The starting design is a 66-residue minibinder that lays its second helix across an NlpE C-terminal OB domain-containing protein from Pedobacter, possibly shown here as just one domain. Every structure and outcome below is computed; nothing is measured.

Target: MNTYKKLFIAFFATIFLLYSCSDEKKVDEKSKPTIIKGLYSFGPEIKSFTDCIENKEYWVADSAKTLELAYNNLGFEKPYTPVYIEAECHFVKSDTSINADYDSTMVVTKLIKISKEIPEGPCSQ

Starting binder: SLDAMIARLEAEYEQVKYEYKNNPNSSKLWTDLVYLRPLLRYVRRKRRRSGGGGEEDEAEAAAILA

Folding the sequences together gives this model.
């Protein structure tokens, strides 16, 4: 009987349990579309979203440029002026080569609402 | 300079953050924080790229901050 292999399996099982305490993989739980509400900020080099509930900041991936066009049509004088949005999206771990400043990226799949009027108190209603 | 702009924005961010902690129901203060965050990231990126001091980068950032 090969005692060496039993120790190997037990060692791997122990390491696996330690990895179970990591929450990194839970960030990718949003494989299906999710509707989220928050403030979108757009300007040179930075595309940012802050959610109403957790006050968490995300990089915005908007490959169809739907948010960018809608934001520009609002005609703000200053970039990064926050606007209220509701969008379908999912979340992924940020690509550090592009947006190293952000841990998570909001991948926008559909813009539902964009408004200059920000609801009172972190996104009331 | 970009360093001076960053220091000014950081001071403003910390002041608004302090005020928000004392008044967490304020939507204005929350919105101000949401504005300042990407603005700070932008100017910090500009500094990293220019090595801390290109005139053209400073003028671009100054125009956005104005």

Early in that helix, binder Trp30, Val34 and Tyr35 cover a largely nonpolar target surface that includes Leu39, Tyr80, Pro82 and Pro122. Further along, binder arginines and a lysine face the target's acidic Glu45, Glu57 and Asp101. The binder's tail rests by target Lys78 and Pro79. All mutations are in the binder, and each step starts from the best design so far.

## Step 1

What does changing Tyr20 to Arg, in the first helix, do?

Result: Predicted binding is essentially unchanged, and the starting design stays. The tyrosine only grazes target Pro122 and the arginine only grazes target Asn55, so little seems to be at stake.

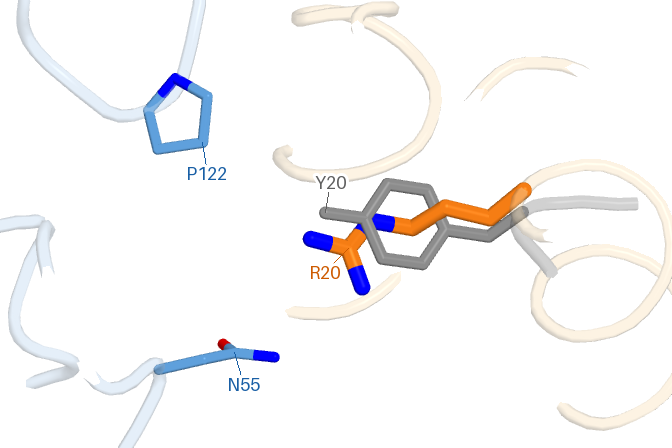
Tyr20 to Arg near Asn55 and Pro122, with the old side chain gray, the new one orange and target residues blue. Throughout, dashed lines are the polar contacts of just the one model drawn; only those that persist from model to model count as bonds in the text.

## Step 2

How does the binder fare with Trp30 to Leu, Val34 to Glu, Tyr42 to Phe and Leu65 to Trp?

Result: It ranks worse and is set aside. Leu30 keeps target Leu39 and Cys123 but gives up Cys52, Asn55 and Pro122. Glu34 adds hydrogen bonds to target Ser41 and Thr50, yet brings a charge against nonpolar Leu39 and Pro82. Either could be costly. Phe42 packs as the tyrosine does, and Trp65 hardly reaches the target.

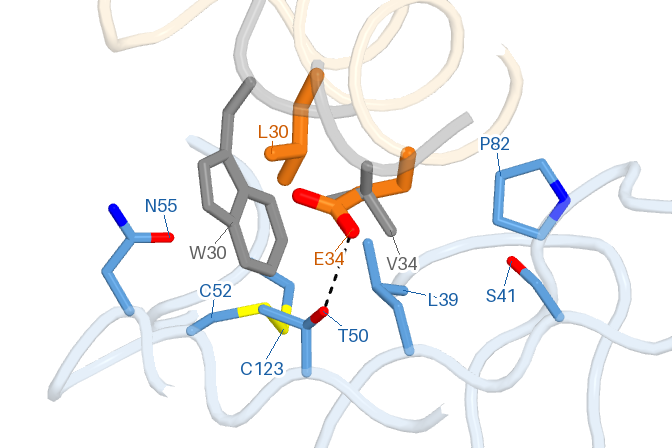
Trp30 to Leu and Val34 to Glu, with target Leu39, Ser41, Thr50, Cys52 and Asn55.

## Step 3

What follows from Tyr20 to Ala together with Ile64 to Val?

Result: Expected affinity holds about level, so neither is kept. Ala20 has no stable contact, while Val64, in the third helix, trades target Pro44 and Pro79 for Tyr80. Both positions appear to tolerate smaller side chains.

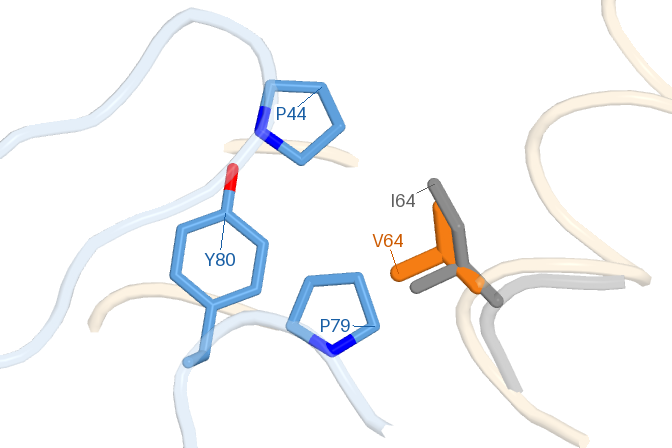
Ile64 to Val beside target Pro44, Pro79 and Tyr80.

## Step 4

What happens with Trp30 to Phe and Tyr42 to His?

Result: The pair is predicted to improve binding, and both are carried forward. Phe30 loses tryptophan's hydrogen bond to target Asn55 but keeps all its packing partners and adds Thr50. His42 still lies against target Pro44, Glu45 and Tyr80, and now hydrogen-bonds to Tyr80. The gain could come from either ring or both.

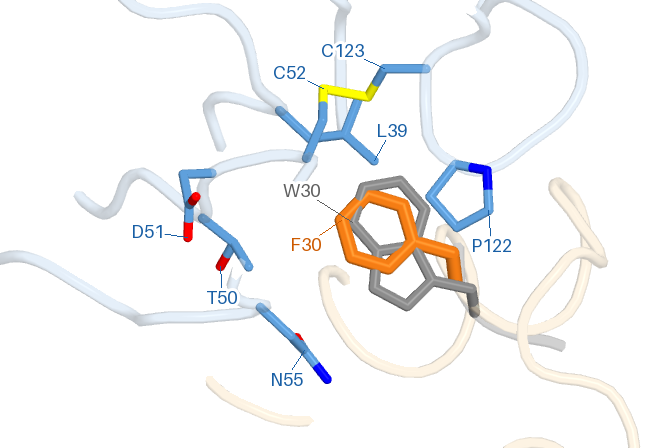
Trp30 to Phe among target Leu39, Thr50, Cys52, Asn55, Pro122 and Cys123.

## Step 5

How does Arg37 to Lys, midway along the second helix, compare?

Result: It ranks about the same and is not adopted. The arginine hydrogen-bonds to target Asn55 and lies against Glu57, whereas the lysine forms a salt bridge with Glu57. Binder Phe30 also slips off target Cys52 and Cys123, so gains and losses may cancel.

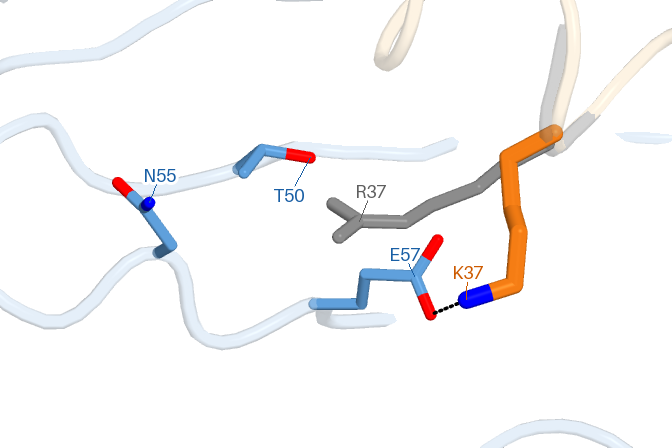
Arg37 to Lys near target Thr50, Asn55 and Glu57.

## Step 6

What comes of Ser26 to Leu, Phe30 to Leu, Arg37 to Asn and Arg49 to Tyr?

Result: The set is expected to reduce affinity sharply and is dropped. The variant cannot be placed reliably on the target, so its contacts are unknown. Loop residue Ser26 has no stable contact to lose, but the other mutations remove the ring at 30 and positive charges facing target Glu57 and Glu45, plausibly weakening several sites at once.

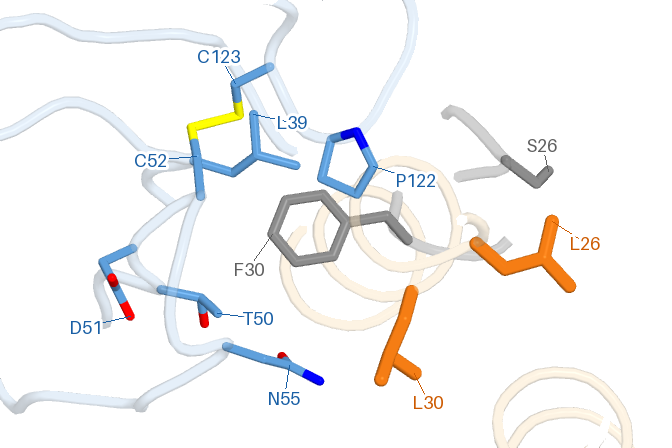
Phe30 to Leu and Ser26 to Leu, laid onto the earlier pose, with target Leu39, Cys52, Asn55 and Pro122.

## Step 7

Where do Tyr20 to Leu, Pro24 to Gly, Leu33 to Phe and Arg41 to Gln leave the design?

Result: It ranks worse, and the step 4 design stands. Positions 20, 24 and 33 touch the target faintly at most. Gln41 keeps target Ile46 but loses arginine's salt bridge to Glu57 and hydrogen bonds to Tyr102 and the Asp101 backbone. Binder Arg45 also loses its bridge to Asp101, and binder Phe30 leaves Pro122. The cost cannot be assigned to any one mutation.

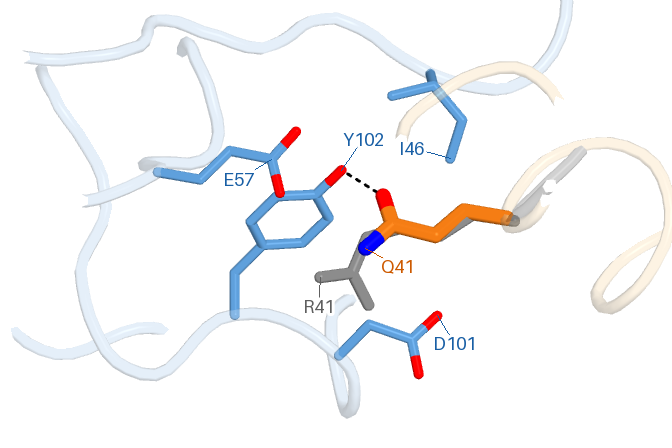
Arg41 to Gln with target Ile46, Glu57, Asp101 and Tyr102.

## Step 8

What is the effect of Ser27 to Gly and Leu39 to Val?

Result: Predicted binding barely moves, and neither is retained. Gly27, at the start of the second helix, gives up serine's hydrogen bond to the target Pro119 backbone and only brushes Glu120 and Gly121. Binder Val39 packs against target Tyr80, which the leucine merely skims. These edge contacts may be minor or may offset each other.

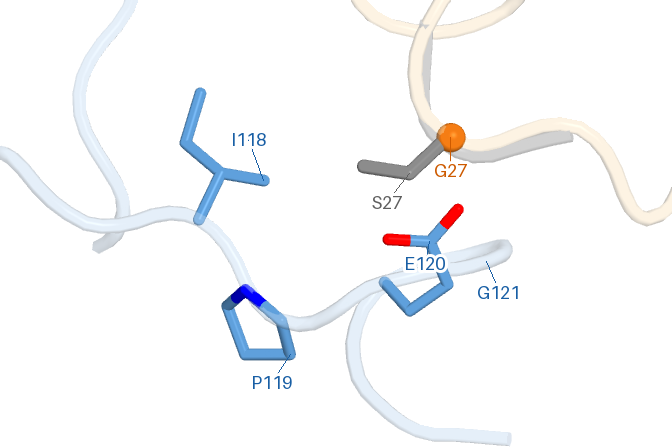
Ser27 to Gly beside target Pro119, Glu120 and Gly121.

## Step 9

How do Arg49 to Glu and Ala63 to Pro affect the design?

Result: The ranking is about even, and the step 4 design remains. A salt bridge to target Glu45 gives way to two neighboring negative charges, while position 63 has no stable contact either way. The bridge at the helix end may be exposed and worth little, or a new one between binder Arg37 and target Glu57 may compensate.

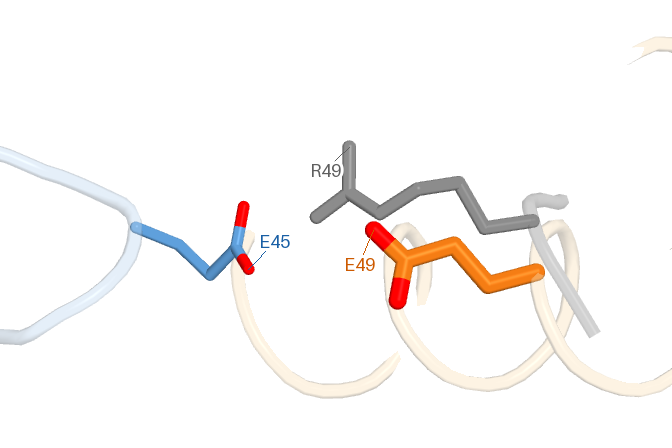
Arg49 to Glu next to target Glu45.

## Step 10

What does Pro38 to Ala do in the middle of the second helix?

Result: This mutation is expected to enhance affinity and joins the best design so far. Ala38 keeps target Tyr80 but loses Ile46, while binder Arg37 trades its hydrogen bond to Asn55 for one to Thr50 and a salt bridge to Glu57. Proline lacks the backbone NH that a helix needs, so alanine may let this helix sit more regularly.

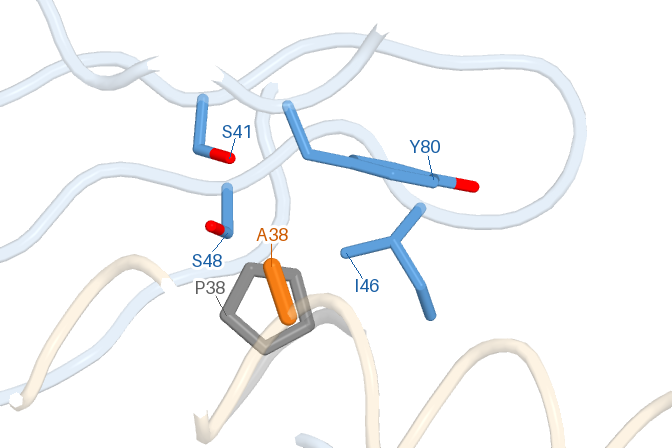
Pro38 to Ala near target Ser41, Ile46, Ser48 and Tyr80.

## Step 11

How do Asp3 to Ser, Tyr35 to Phe, Arg37 to Lys and Arg44 to Lys perform together?

Result: The variant ranks better, and all four are carried forward. Phe35 keeps target Tyr80 and Pro82 but leaves Thr81. Lys37 retains the Glu57 salt bridge without the Thr50 hydrogen bond. Positions 3 and 44 make no stable contact, and binder Asn25 gains a backbone hydrogen bond with target Gly121. No mutation can be singled out, and Lys37 alone makes no clear difference in step 5.

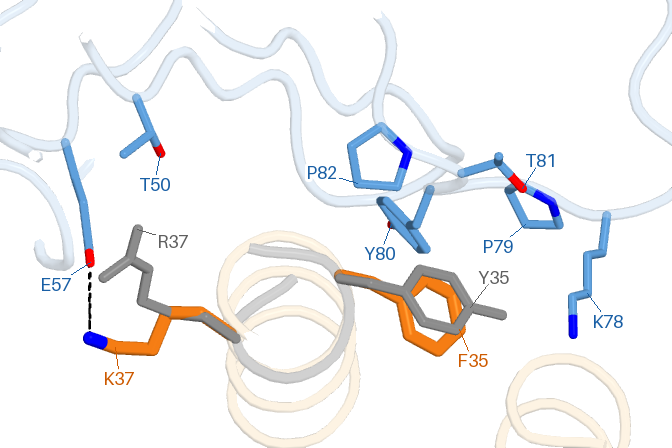
Tyr35 to Phe and Arg37 to Lys, with target Thr50, Glu57, Tyr80, Thr81 and Pro82.

## Step 12

What happens with Phe35 to Leu, Arg45 to Ala, Lys46 to Tyr and Arg49 to Ala?

Result: Together they are predicted to impair binding severely and are discarded. Leu35 keeps the same partners. Ala45 loses arginine's salt bridge to target Asp101 and its packing on Ile46 and Trp59, while Tyr46 and Ala49 give up bridges to target Glu45. Step 9 suggests Arg49 is dispensable, but stripping this much positive charge probably leaves the acidic patch poorly matched.

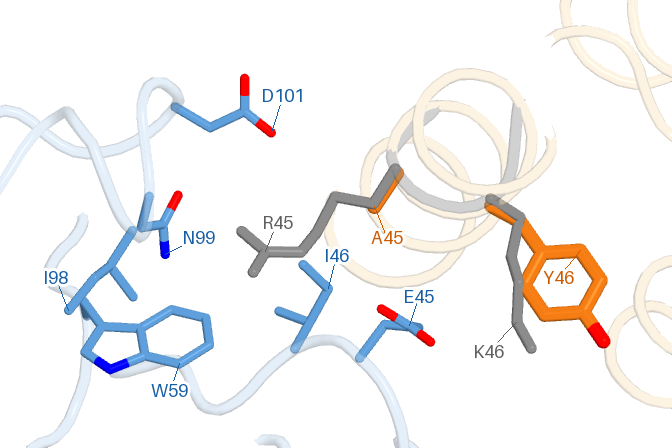
Arg45 to Ala and Lys46 to Tyr, with target Glu45, Ile46, Trp59 and Asp101.

## Step 13

How does the design respond to Tyr20 to Gln, Phe30 to His, Lys46 to Arg and Arg48 to Pro?

Result: It ranks far worse and is not kept. No dependable pose emerges, so explanations are tentative. His30 puts a polar ring where phenylalanine covers target Leu39, Cys52 and Pro122. Pro48 removes a salt bridge to target Asp101 and may distort the helix. Gln20 replaces a ring now resting on Pro122, while Arg46 preserves its charge.

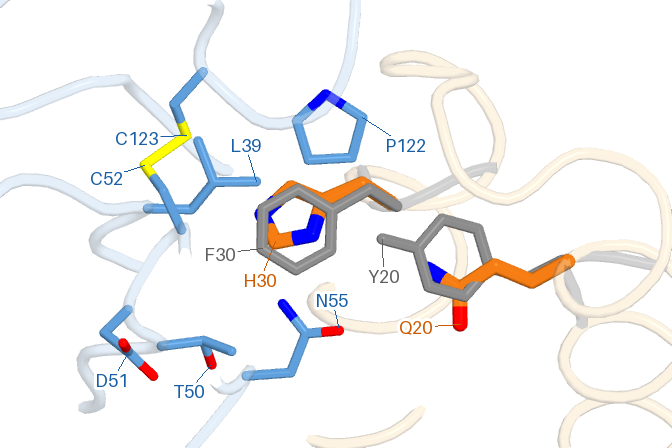
Phe30 to His and Tyr20 to Gln, laid onto the earlier pose, with target Leu39, Cys52, Asn55 and Pro122.

## Step 14

What do Phe35 to Arg and His42 to Tyr bring?

Result: Expected affinity is reduced, so the step 11 design stays. Arg35 still contacts target Tyr80 and Pro82 and adds a hydrogen bond to the Pro79 backbone, but charge may suit this surface less than an aromatic ring. Tyr42 regains target Pro44 and loses the hydrogen bond to Tyr80. Either could contribute.

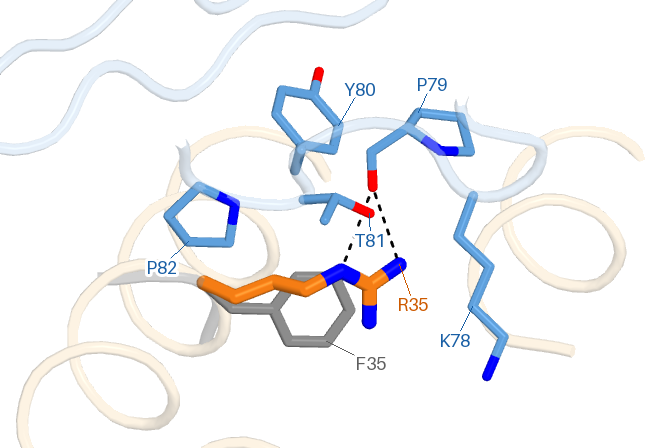
Phe35 to Arg beside target Pro79, Tyr80 and Pro82.

## Step 15

What about Phe35 to Leu with Lys37 to Leu?

Result: This pairing is predicted to impair binding and is left behind. Leu35 still meets target Tyr80 and Pro82, though without a flat ring. Leu37 touches target Glu57 but cannot form lysine's salt bridge, a plausible cost. Binder Tyr20, Asn25 and Ser27 also lose their contacts with the target's Glu120 to Pro122 loop.

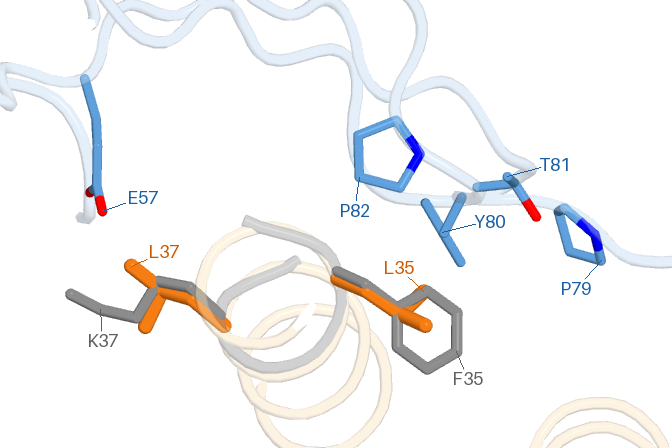
Phe35 to Leu and Lys37 to Leu, with target Glu57, Tyr80 and Pro82.

## Step 16

How do Val34 to Ser and Lys37 to Gln play out?

Result: The design ranks much worse and is dropped. The binder shifts on the target: Ser34 leaves valine's site on Leu39, Thr50 and Pro82 for Pro122, and Gln37 loses Glu57 and only grazes Ile53. A nonpolar contact and a salt bridge together may be what holds the helix in register.

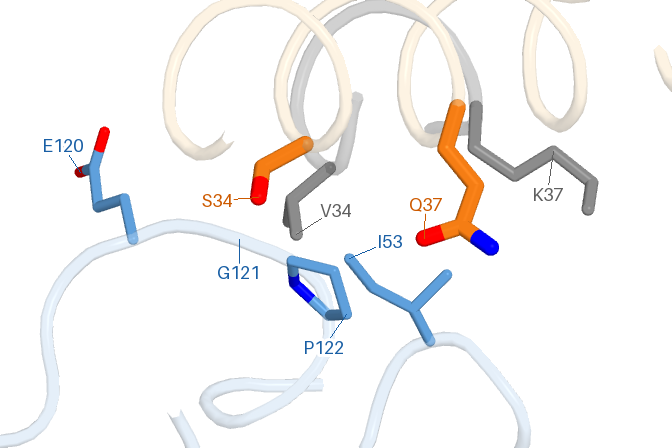
Val34 to Ser and Lys37 to Gln, with the old binder laid onto the new pose, near target Ile53 and Pro122.

## Step 17

What is the effect of Arg41 to Pro alone?

Result: Predicted binding stays about the same, and the mutation is not adopted. Pro41 packs on target Ile46 and Asp101 but loses the Glu57 salt bridge and the hydrogen bonds to Asp101 and Tyr102. Binder Lys37 gains a hydrogen bond to target Asn55, yet the contacts do not really explain the tolerance. This cautions against blaming step 7 on the lost arginine, or assuming that proline always hurts this helix.

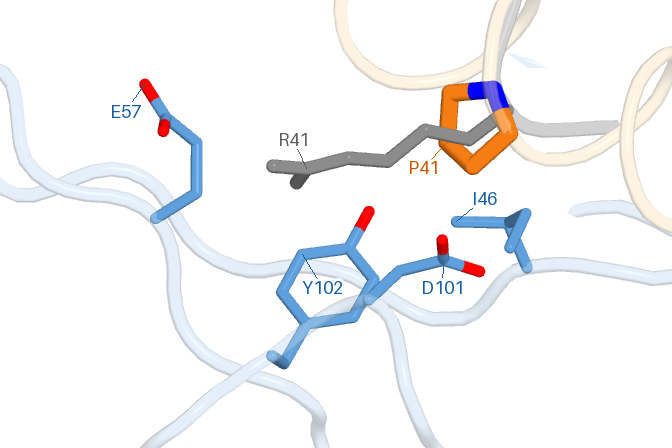
Arg41 to Pro with target Ile46, Glu57, Asp101 and Tyr102.

## Step 18

What follows from Ser27 to Leu, Val34 to Asn, Ala38 to Thr and Lys46 to Met?

Result: A large reduction in affinity is expected, and none is kept. Asn34 hydrogen-bonds to target Ser41 and Thr50 but, like Glu34 earlier, sets a polar group against Leu39 and Pro82. Met46 touches target Glu45 without a salt bridge. Leu27 moves from target Glu120 to Ile118, and Thr38 adds target Ile46. Polarity at 34 and lost charge at 46 are plausible causes, though neither is isolated.

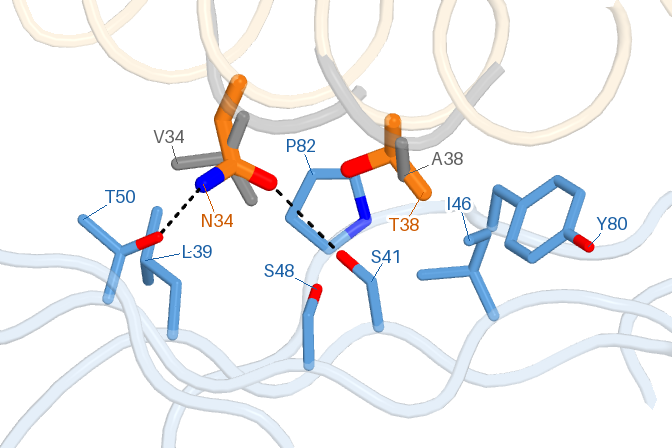
Val34 to Asn and Ala38 to Thr, with target Leu39, Ser41, Ile46, Thr50, Tyr80 and Pro82.

## What this target wants

The best design overall comes from step 11. It ranks far better than the start, with a confidently predicted interface, and carries Asp3 to Ser, Trp30 to Phe, Tyr35 to Phe, Arg37 to Lys, Pro38 to Ala, Tyr42 to His and Arg44 to Lys.

Final binder: SLSAMIARLEAEYEQVKYEYKNNPNSSKLFTDLVFLKALLRHVKRKRRRSGGGGEEDEAEAAAILA

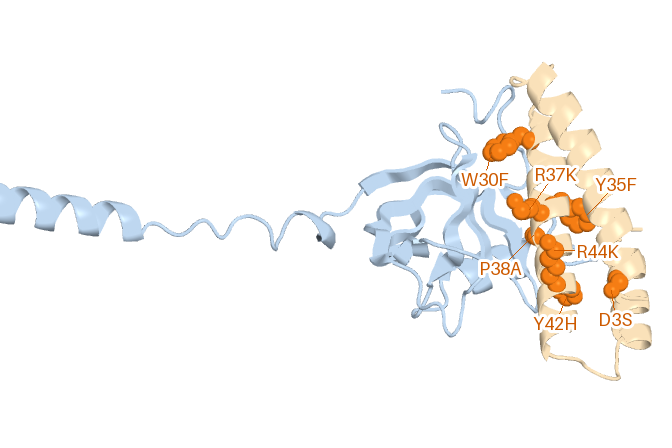
The final complex, with the target pale blue, the binder pale orange and side chains that differ from the start as orange spheres.

The predictions favor a helix with nonpolar contacts followed by positive charge. Binder position 30 suits a large, nonpolar aromatic ring over target Leu39, Thr50, Cys52 and Pro122. Position 34 suits valine against target Leu39 and Pro82. Around target Tyr80, the favored combination is phenylalanine at 35, alanine rather than proline at 38, and histidine at 42.

For the acidic surface, the predictions favor lysine or arginine at binder position 37, facing target Glu57, and positive side chains at 45, 46 and 48, facing target Glu45 and Asp101. Binder positions 20, 41, 49 and 64 appear more forgiving.

They argue against leucine or histidine at 30, polar residues at 34 even when these add hydrogen bonds, leucine or arginine at 35, an uncharged residue at 37, and removing several positive charges together. Each of these warnings comes from combined mutations, so it describes a trend rather than an isolated effect.